Student: What is the target?

Tutor: It is L-threonylcarbamoyladenylate synthase from an unclassified Spiroplasma, possibly just one domain of it.

Student: Here is the target's sequence: MQILSLEQKNLVIHNLLNEQVGIVPTDTVYGLVGIYASQFIAKRISHLKLRDKNKPLAVIVSDIAMAKDIGVITSQVEQLYESYPQGKITIIVKQKGNTTETIAIRITNYRWLQDIIYQTGPLFATSANVHNENSIITINENKLEVDFIVDGGIIDQKASTVIDATGSEIVIMRS

And here is the starting design, a 78-residue minibinder: QYNDLAILDSALRNFFSRRLAAVRAAEAAGDDDDDARQPRSFLRLGLRMQLRHLAQQRDTDEVRDLRSFIREILRELA

Here is the predicted structure of the unmutated complex.
Amino acid sequence: MQILSLEQKNLVIHNLLNEQVGIVPTDTVYGLVGIYASQFIAKRISHLKLRDKNKPLAVIVSDIAMAKDIGVITSQVEQLYESYPQGKITIIVKQKGNTTETIAIRITNYRWLQDIIYQTGPLFATSANVHNENSIITINENKLEVDFIVDGGIIDQKASTVIDATGSEIVIMRS
Amino acid sequence: QYNDLAILDSALRNFFSRRLAAVRAAEAAGDDDDDARQPRSFLRLGLRMQLRHLAQQRDTDEVRDLRSFIREILRELA
């Protein structure tokens, strides 16, 4: 397991493109992440979390254009993203190209992470904690068997608000 | 900025080649599983995103070669 610094963006990008799973700083909590374009990664993240199947993975993107690449983003959903502080909202929409599947999309406002995602594409993401435990605040608290960890110092923000926009009505879900 | 375009280029080519091989292996086995079908969609998405990123880069020989590589895979997935 490698411990990386914020100055090592190139290594983070390289590791993600080699289908590694890592812990990285985000706008809210430390995130357990892996490249979205690999179905192997979704399965590995679920295994590491020993997770309840009721907790879907989010996908973090760098901007609204990338969100539109993976989800059905209506003008109503665009306005919804604009009405919250960026990086503090996750919206569940229909997956683009698949009428029966949904996807939870968060647009990060953290520039370091935006630079990474711009190069790798979307990342699967969930909180970096063992099932039924609090989110970690520093990397020393990590109990997950990941390939790498990026030390972003102390990260202790509230998790994003989750909103379901797949139906005719907007439904606020609690994270 | 990424410090070494040759390293990023190699990582991208290897990633997309592995994903394409996985798609072809699943299709050759006749696998109807949703997981098997989903790899094609994930690969197409990743390739399109890289094309958009490369359109914002300087038009060097390396960028043009990588763009051609990506477009070829997209044509095979069509």

Where does it sit?

Tutor: Its first helix lies by the target's Leu17 and Glu19, and its second runs past the target's Tyr36, Asp69 and Tyr118. All structures and binding changes here are computed by a model that predicts each variant's interface; none is measured.

Student: What does alanine in place of Arg18 do, in the binder's first helix?

Tutor: It is predicted to weaken binding, so Arg18 stays. The arginine forms a salt bridge with the target's Glu19 and a hydrogen bond to the backbone of Leu17. Alanine can make neither, which probably explains why the model cannot place this variant reliably.

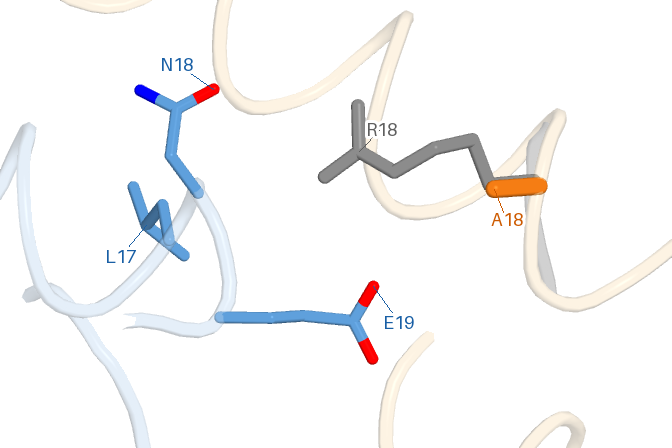
Alanine in place of Arg18 near the target's Leu17, Asn18 and Glu19, with the old side chain gray, the new one orange and target residues blue. Here and below, any dashes link polar atoms that lie close in one sampled model; some don't hold up in repeat predictions, and the text doesn't count them.

Student: And arginine in place of the binder's Gln38, in the second helix?

Tutor: Predicted binding is about the same, and the change is not kept. Neither side chain holds a lasting contact with the target. Elsewhere, the binder's Met49 trades the target's Asp69 for Gly121.

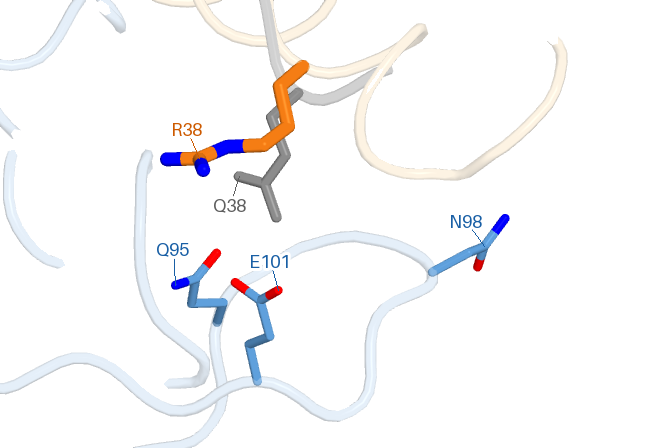
Arginine in place of Gln38, with the target's Gln95, Asn98 and Glu101.

Student: What about alanine in place of Ser68, in the binder's third helix?

Tutor: It makes no real difference to predicted binding, so serine remains. Both residues sit away from the target, though the binder's Arg19 loses touch with the target's Ser38.

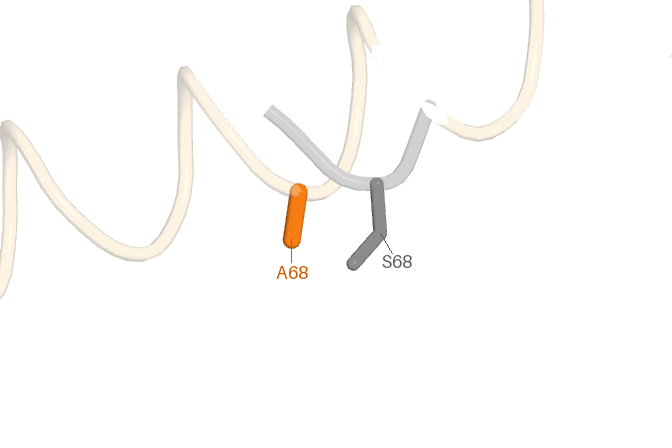
Alanine in place of Ser68, with no target residue close enough to draw.

Student: How does arginine in place of the binder's Ala11 fare?

Tutor: The model predicts weaker binding, and the change is dropped. This first-helix alanine rests against the target's Leu17, whereas the arginine variant has no dependable placement. A long, charged side chain may fit poorly in that close, nonpolar spot.

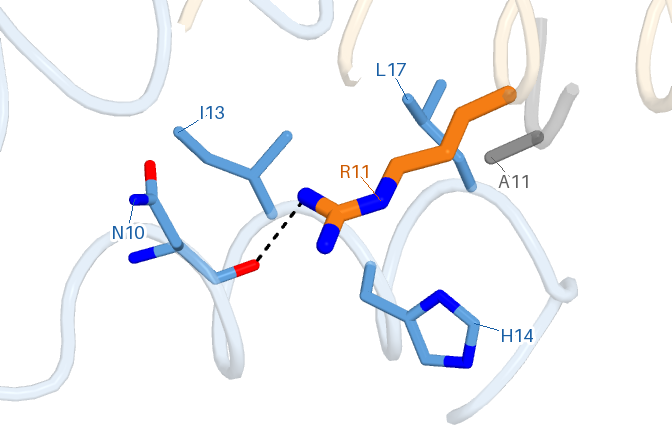
Arginine in place of Ala11, with the target's Asn10, Ile13, His14 and Leu17.

Student: And phenylalanine in place of Leu8, on the same helix?

Tutor: That is predicted to strengthen binding, and it enters the working design. Leucine touches only the target's Gln119. Phenylalanine keeps that contact and also reaches Asn10, Ile13 and His14, so its broad ring seems to cover helical surface that leucine leaves open.

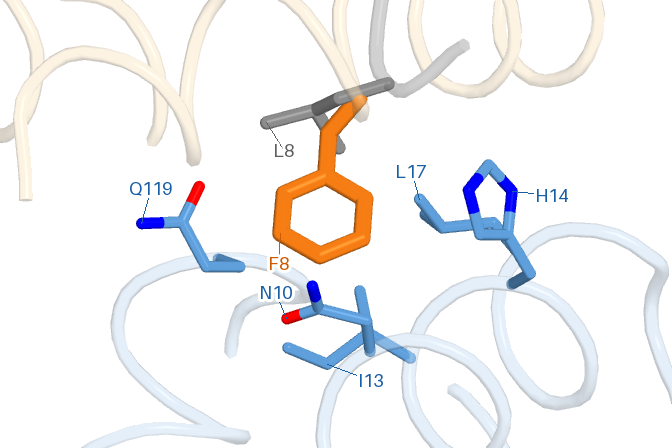
Phenylalanine in place of Leu8, with the target's Asn10, Ile13, His14, Leu17 and Gln119.

Student: What if the binder takes threonine in place of Ile7, tyrosine in place of Arg52 and phenylalanine in place of His53?

Tutor: Together they are predicted to weaken binding sharply, and none is kept. In the working design, Ile7 touches the target's His14, Arg52 meets Ala65 and pairs with Asp69, and His53 lies against Tyr118. The variant's position is uncertain. Losing the salt bridge could matter, but the changes cannot be judged separately.

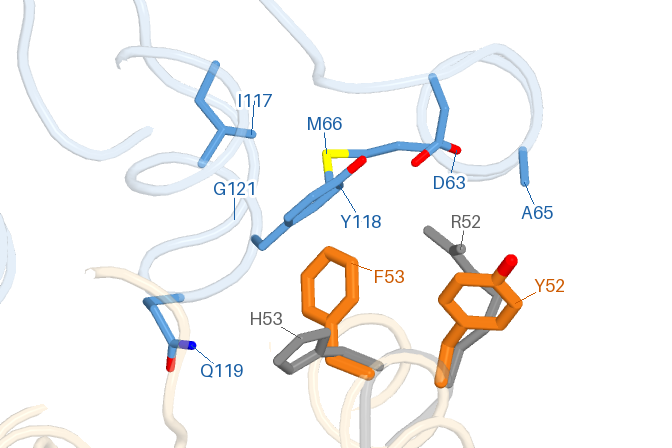
Phenylalanine in place of His53 and tyrosine in place of Arg52, laid onto the earlier pose near the target's Ala65, Met66 and Tyr118.

Student: What happens with leucine in place of the binder's Arg19?

Tutor: Predicted binding weakens, so arginine stays. It forms a salt bridge with the target's Glu19 and touches Ser38 and Phe40. Leucine reaches Ala37 and Ser38 but cannot pair with the acid, the likely cost. The binder's Phe8 also slips off the target's His14.

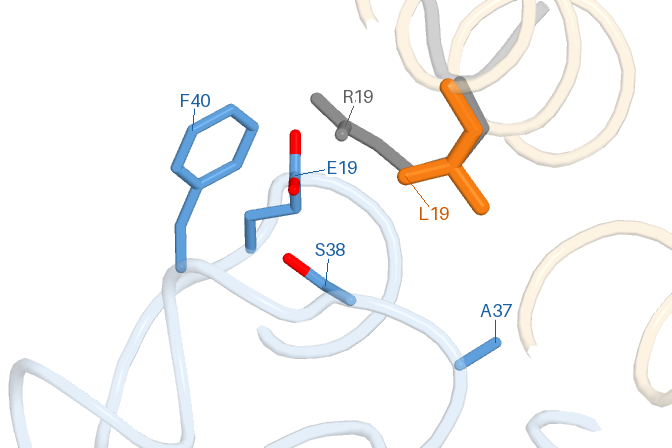
Leucine in place of Arg19, with the target's Glu19, Ala37, Ser38 and Phe40.

Student: And leucine in place of Phe15, a helical turn earlier?

Tutor: Binding is predicted to stay roughly level, and the working design keeps phenylalanine. Its ring touches the target's Leu17, Glu19, Ile35 and Ala37, while leucine retains only Glu19 and Ile35. Other contacts may compensate: the binder's Phe8 reaches the target's Leu17, and its Asp35 pairs with the target's Lys43.

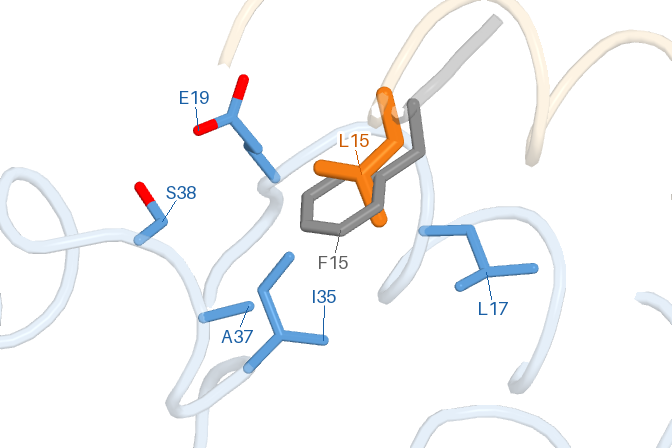
Leucine in place of Phe15, with the target's Leu17, Glu19, Ile35, Ala37 and Ser38.

Student: How about tyrosine in place of Phe15, valine in place of Arg18 and tyrosine in place of Phe42 on the binder?

Tutor: This round is predicted to weaken binding greatly and is discarded. No trustworthy arrangement emerges. Valine removes Arg18's bonds to the target's Glu19 and Leu17, as alanine does. Each tyrosine adds a hydroxyl to a ring that lies beside the target's Ala37, but their share of the loss is unknown.

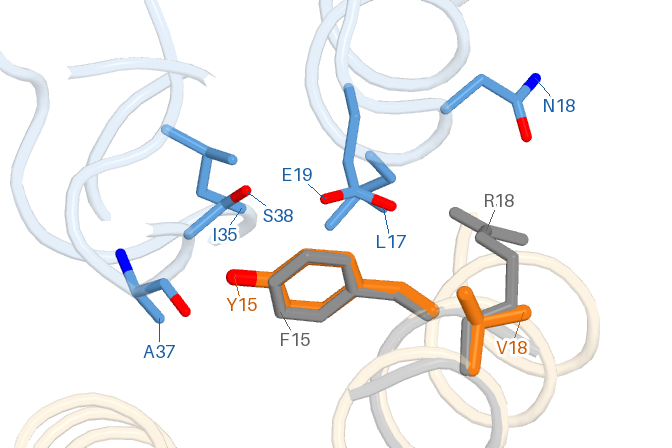
Tyrosine in place of Phe15 and valine in place of Arg18, laid onto the earlier pose near the target's Leu17, Glu19, Ile35 and Ala37.

Student: What does isoleucine in place of Met49 do, in the binder's second helix?

Tutor: It is predicted to strengthen binding greatly and joins the working design. Methionine touches the target's Met66, Asp69, Ile70 and Pro122, and isoleucine only Asp69 and Pro122, so the contacts do not explain the gain. Perhaps a stiffer, branched side chain settles more readily here.

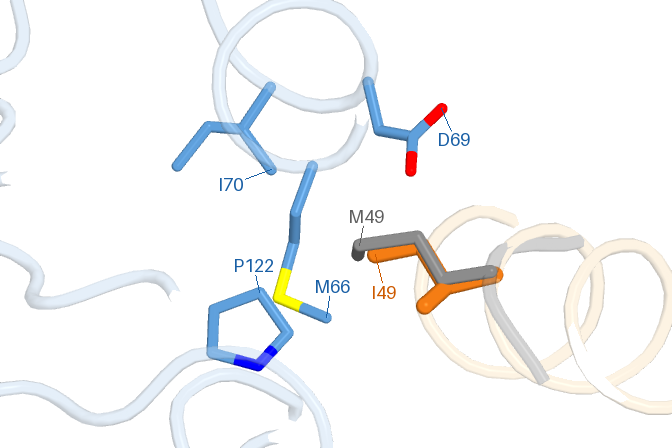
Isoleucine in place of Met49, with the target's Met66, Asp69, Ile70 and Pro122.

Student: And alanine in place of Phe42, on that helix?

Tutor: A large drop in binding is predicted, so the change is set aside. The ring lies across the target's Tyr36, Ala37 and Gln39, and with alanine the model is unsure where the binder goes. This design appears to depend on that coverage.

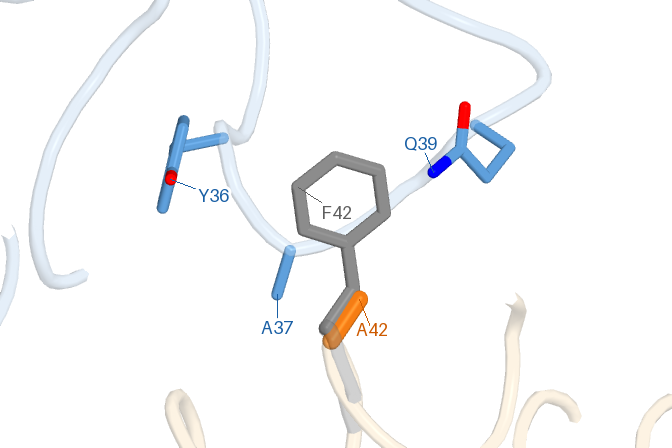
Alanine in place of Phe42, with the target's Tyr36, Ala37 and Gln39.

Student: What about phenylalanine in place of the binder's Gly46?

Tutor: Predicted binding is much weaker, and glycine remains. Glycine just grazes the target's Ala37. Phenylalanine touches Leu17 and Ala37, but the binder sits differently, suggesting that the original arrangement has no room for a ring.

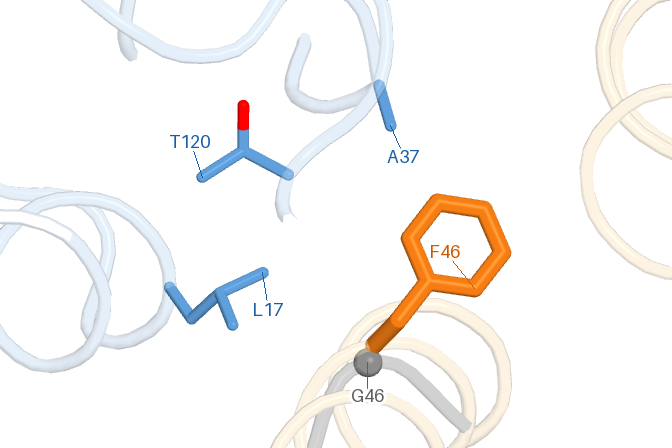
Phenylalanine in place of Gly46, with the old binder laid onto the new pose near the target's Leu17, Ala37 and Thr120.

Student: Suppose the binder has alanine in place of Phe15, tyrosine in place of Arg19 and glutamate in place of Leu45?

Tutor: The combination is predicted to weaken binding severely and is not adopted. The model finds no convincing fit. The changes remove the ring by the target's Ile35, give up Arg19's salt bridge to Glu19, and put a charge where leucine meets the target's Ile70. Any of these could contribute.

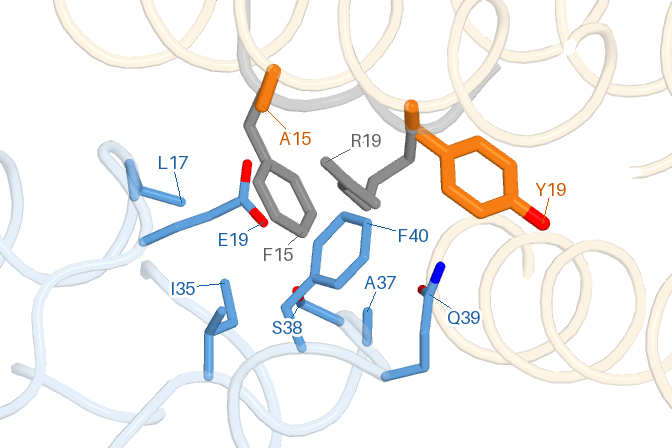
Tyrosine in place of Arg19 and alanine in place of Phe15, laid onto the earlier pose near the target's Leu17, Glu19, Ile35 and Phe40.

Student: And serine in place of the binder's Phe42?

Tutor: Binding is predicted to weaken greatly, so phenylalanine stays. As with alanine, the binder cannot be placed with confidence. A small polar group presumably cannot replace the ring against the target's Tyr36, Ala37 and Gln39.

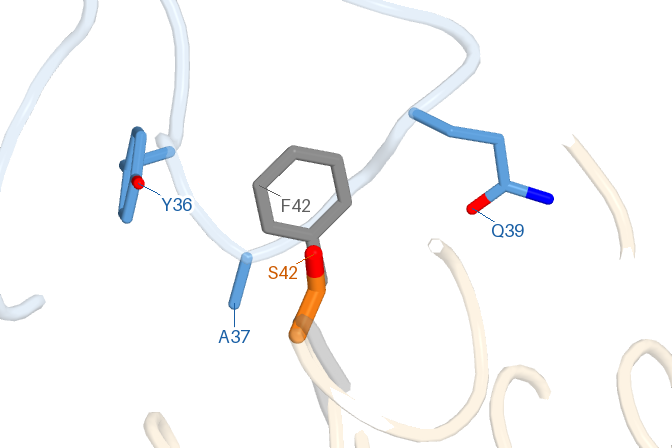
Serine in place of Phe42, laid onto the earlier pose near the target's Tyr36, Ala37 and Gln39.

Student: What about serine in place of the binder's Phe15?

Tutor: The prediction is far weaker binding, and the working design is unchanged. The ring spans the target's Leu17, Glu19, Ile35, Ala37 and Ser38, while the serine variant has no reliable position. Since leucine is tolerated, the need seems to be for nonpolar bulk, aromatic or not.

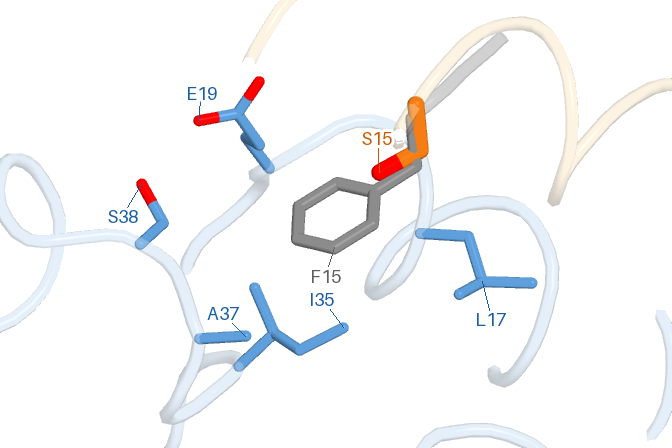
Serine in place of Phe15, laid onto the earlier pose near the target's Leu17, Glu19, Ile35, Ala37 and Ser38.

Student: How does the binder fare with phenylalanine in place of Ile7, arginine in place of Phe42 and valine in place of Ile49?

Tutor: The set is predicted to weaken binding heavily and is dropped. The binder shifts: its residue 7 moves from the target's Asn10 and His14 to Tyr36 and Gln95, and its residue 49 from Asp69 and Pro122 to Glu19. Arg42 leaves the Tyr36 patch and hydrogen-bonds to the target's Asn10 and Gln119. These new contacts apparently do not replace the old, though no single change can be blamed.

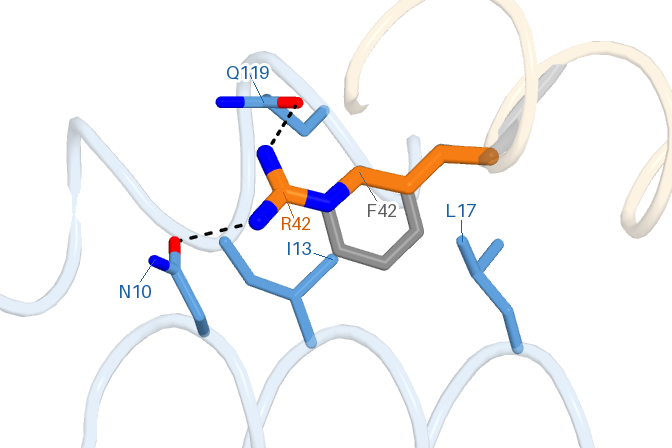
Arginine in place of Phe42, with the old binder laid onto the new pose near the target's Asn10, Ile13, Leu17 and Gln119.

Student: And proline in place of Asn3, in the binder's opening loop?

Tutor: Stronger binding is predicted, and proline is carried forward. Asparagine has no persistent contact, whereas proline touches the target's Asp115 and Gln119 and hydrogen-bonds to Gln119 through its backbone. The binder's Tyr2 now meets the target's Tyr118, and its Leu5 meets Gln119. Proline's rigidity may hold this loop against the target.

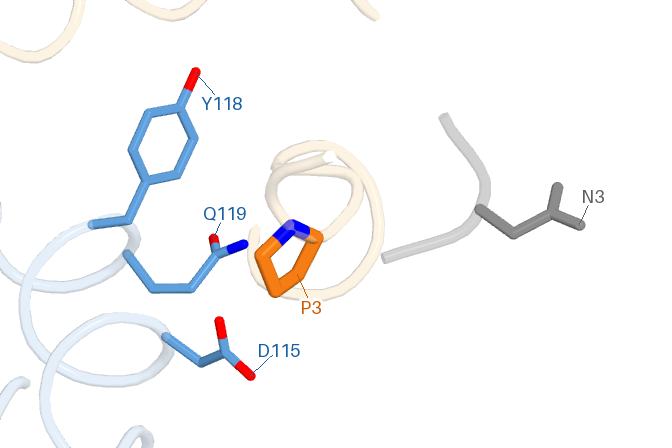
Proline in place of Asn3, with the old binder laid onto the new pose near the target's Asp115, Tyr118 and Gln119.

Student: What about asparagine in place of Pro39, alanine in place of Phe42 and valine in place of Ile70, all on the binder?

Tutor: Together they are predicted to strengthen binding, and all are kept. Pro39 touches the target's Gln39; asparagine hydrogen-bonds to that residue's backbone and touches Ser38. Ala42 still meets the target's Tyr36 and Ala37, and the binder's position 70 stays clear of the target. The binder's Asp35 also gains a salt bridge to the target's Lys43.

Alanine at 42 fares badly alone in the earlier round, so context seems to matter. Removing a helix proline may let this stretch settle closer, but the binder now also carries Pro3, and no change can take sole credit.

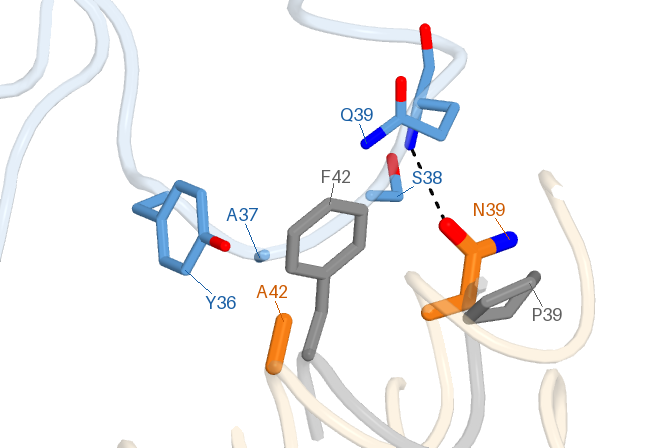
Alanine in place of Phe42 and asparagine in place of Pro39, with the target's Tyr36, Ala37, Ser38 and Gln39.

Student: Which design is best overall?

Tutor: This latest one, carrying Pro3, Phe8, Asn39, Ala42, Ile49 and Val70. It has a confidently modelled interface and is predicted to bind far more strongly than the start.

Its sequence is: QYPDLAIFDSALRNFFSRRLAAVRAAEAAGDDDDDARQNRSALRLGLRIQLRHLAQQRDTDEVRDLRSFVREILRELA

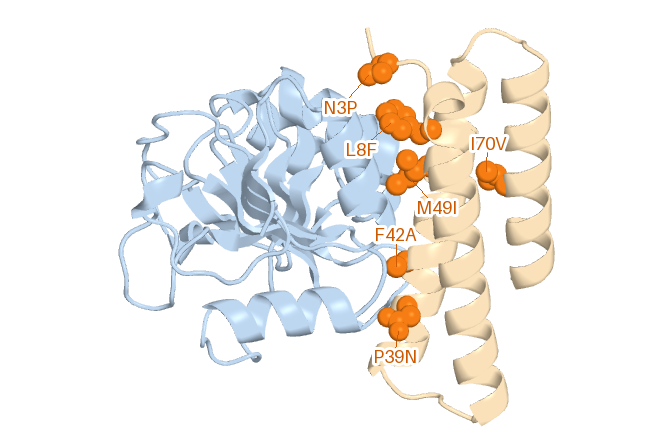
The whole final complex, with the target pale blue, the binder pale orange and side chains that differ from the start as orange spheres.

Student: So what does this target want from a binder?

Tutor: On the binder's first helix, the predictions favor an aromatic ring at 8 against the target's Ile13 and His14, a small residue at 11, and phenylalanine or leucine at 15 by the target's Ile35. Arginines at 18 and 19 suit the target's Glu19. In the opening loop, they favor proline at 3, beside the target's Gln119.

On the second helix, they favor isoleucine at 49 against the target's Asp69 and Pro122, and glycine at 46. Position 42 prefers phenylalanine, except that alanine works in the final combination with Asn39. The binder's Leu45, Arg52 and His53 meet the target's Ile70, Asp69 and Tyr118, but are changed only in groups, so their individual worth is uncertain.

The predictions argue against arginine at the binder's position 11, a ring at 46, serine at 15, losing either arginine at 18 or 19, and shrinking 42 on its own.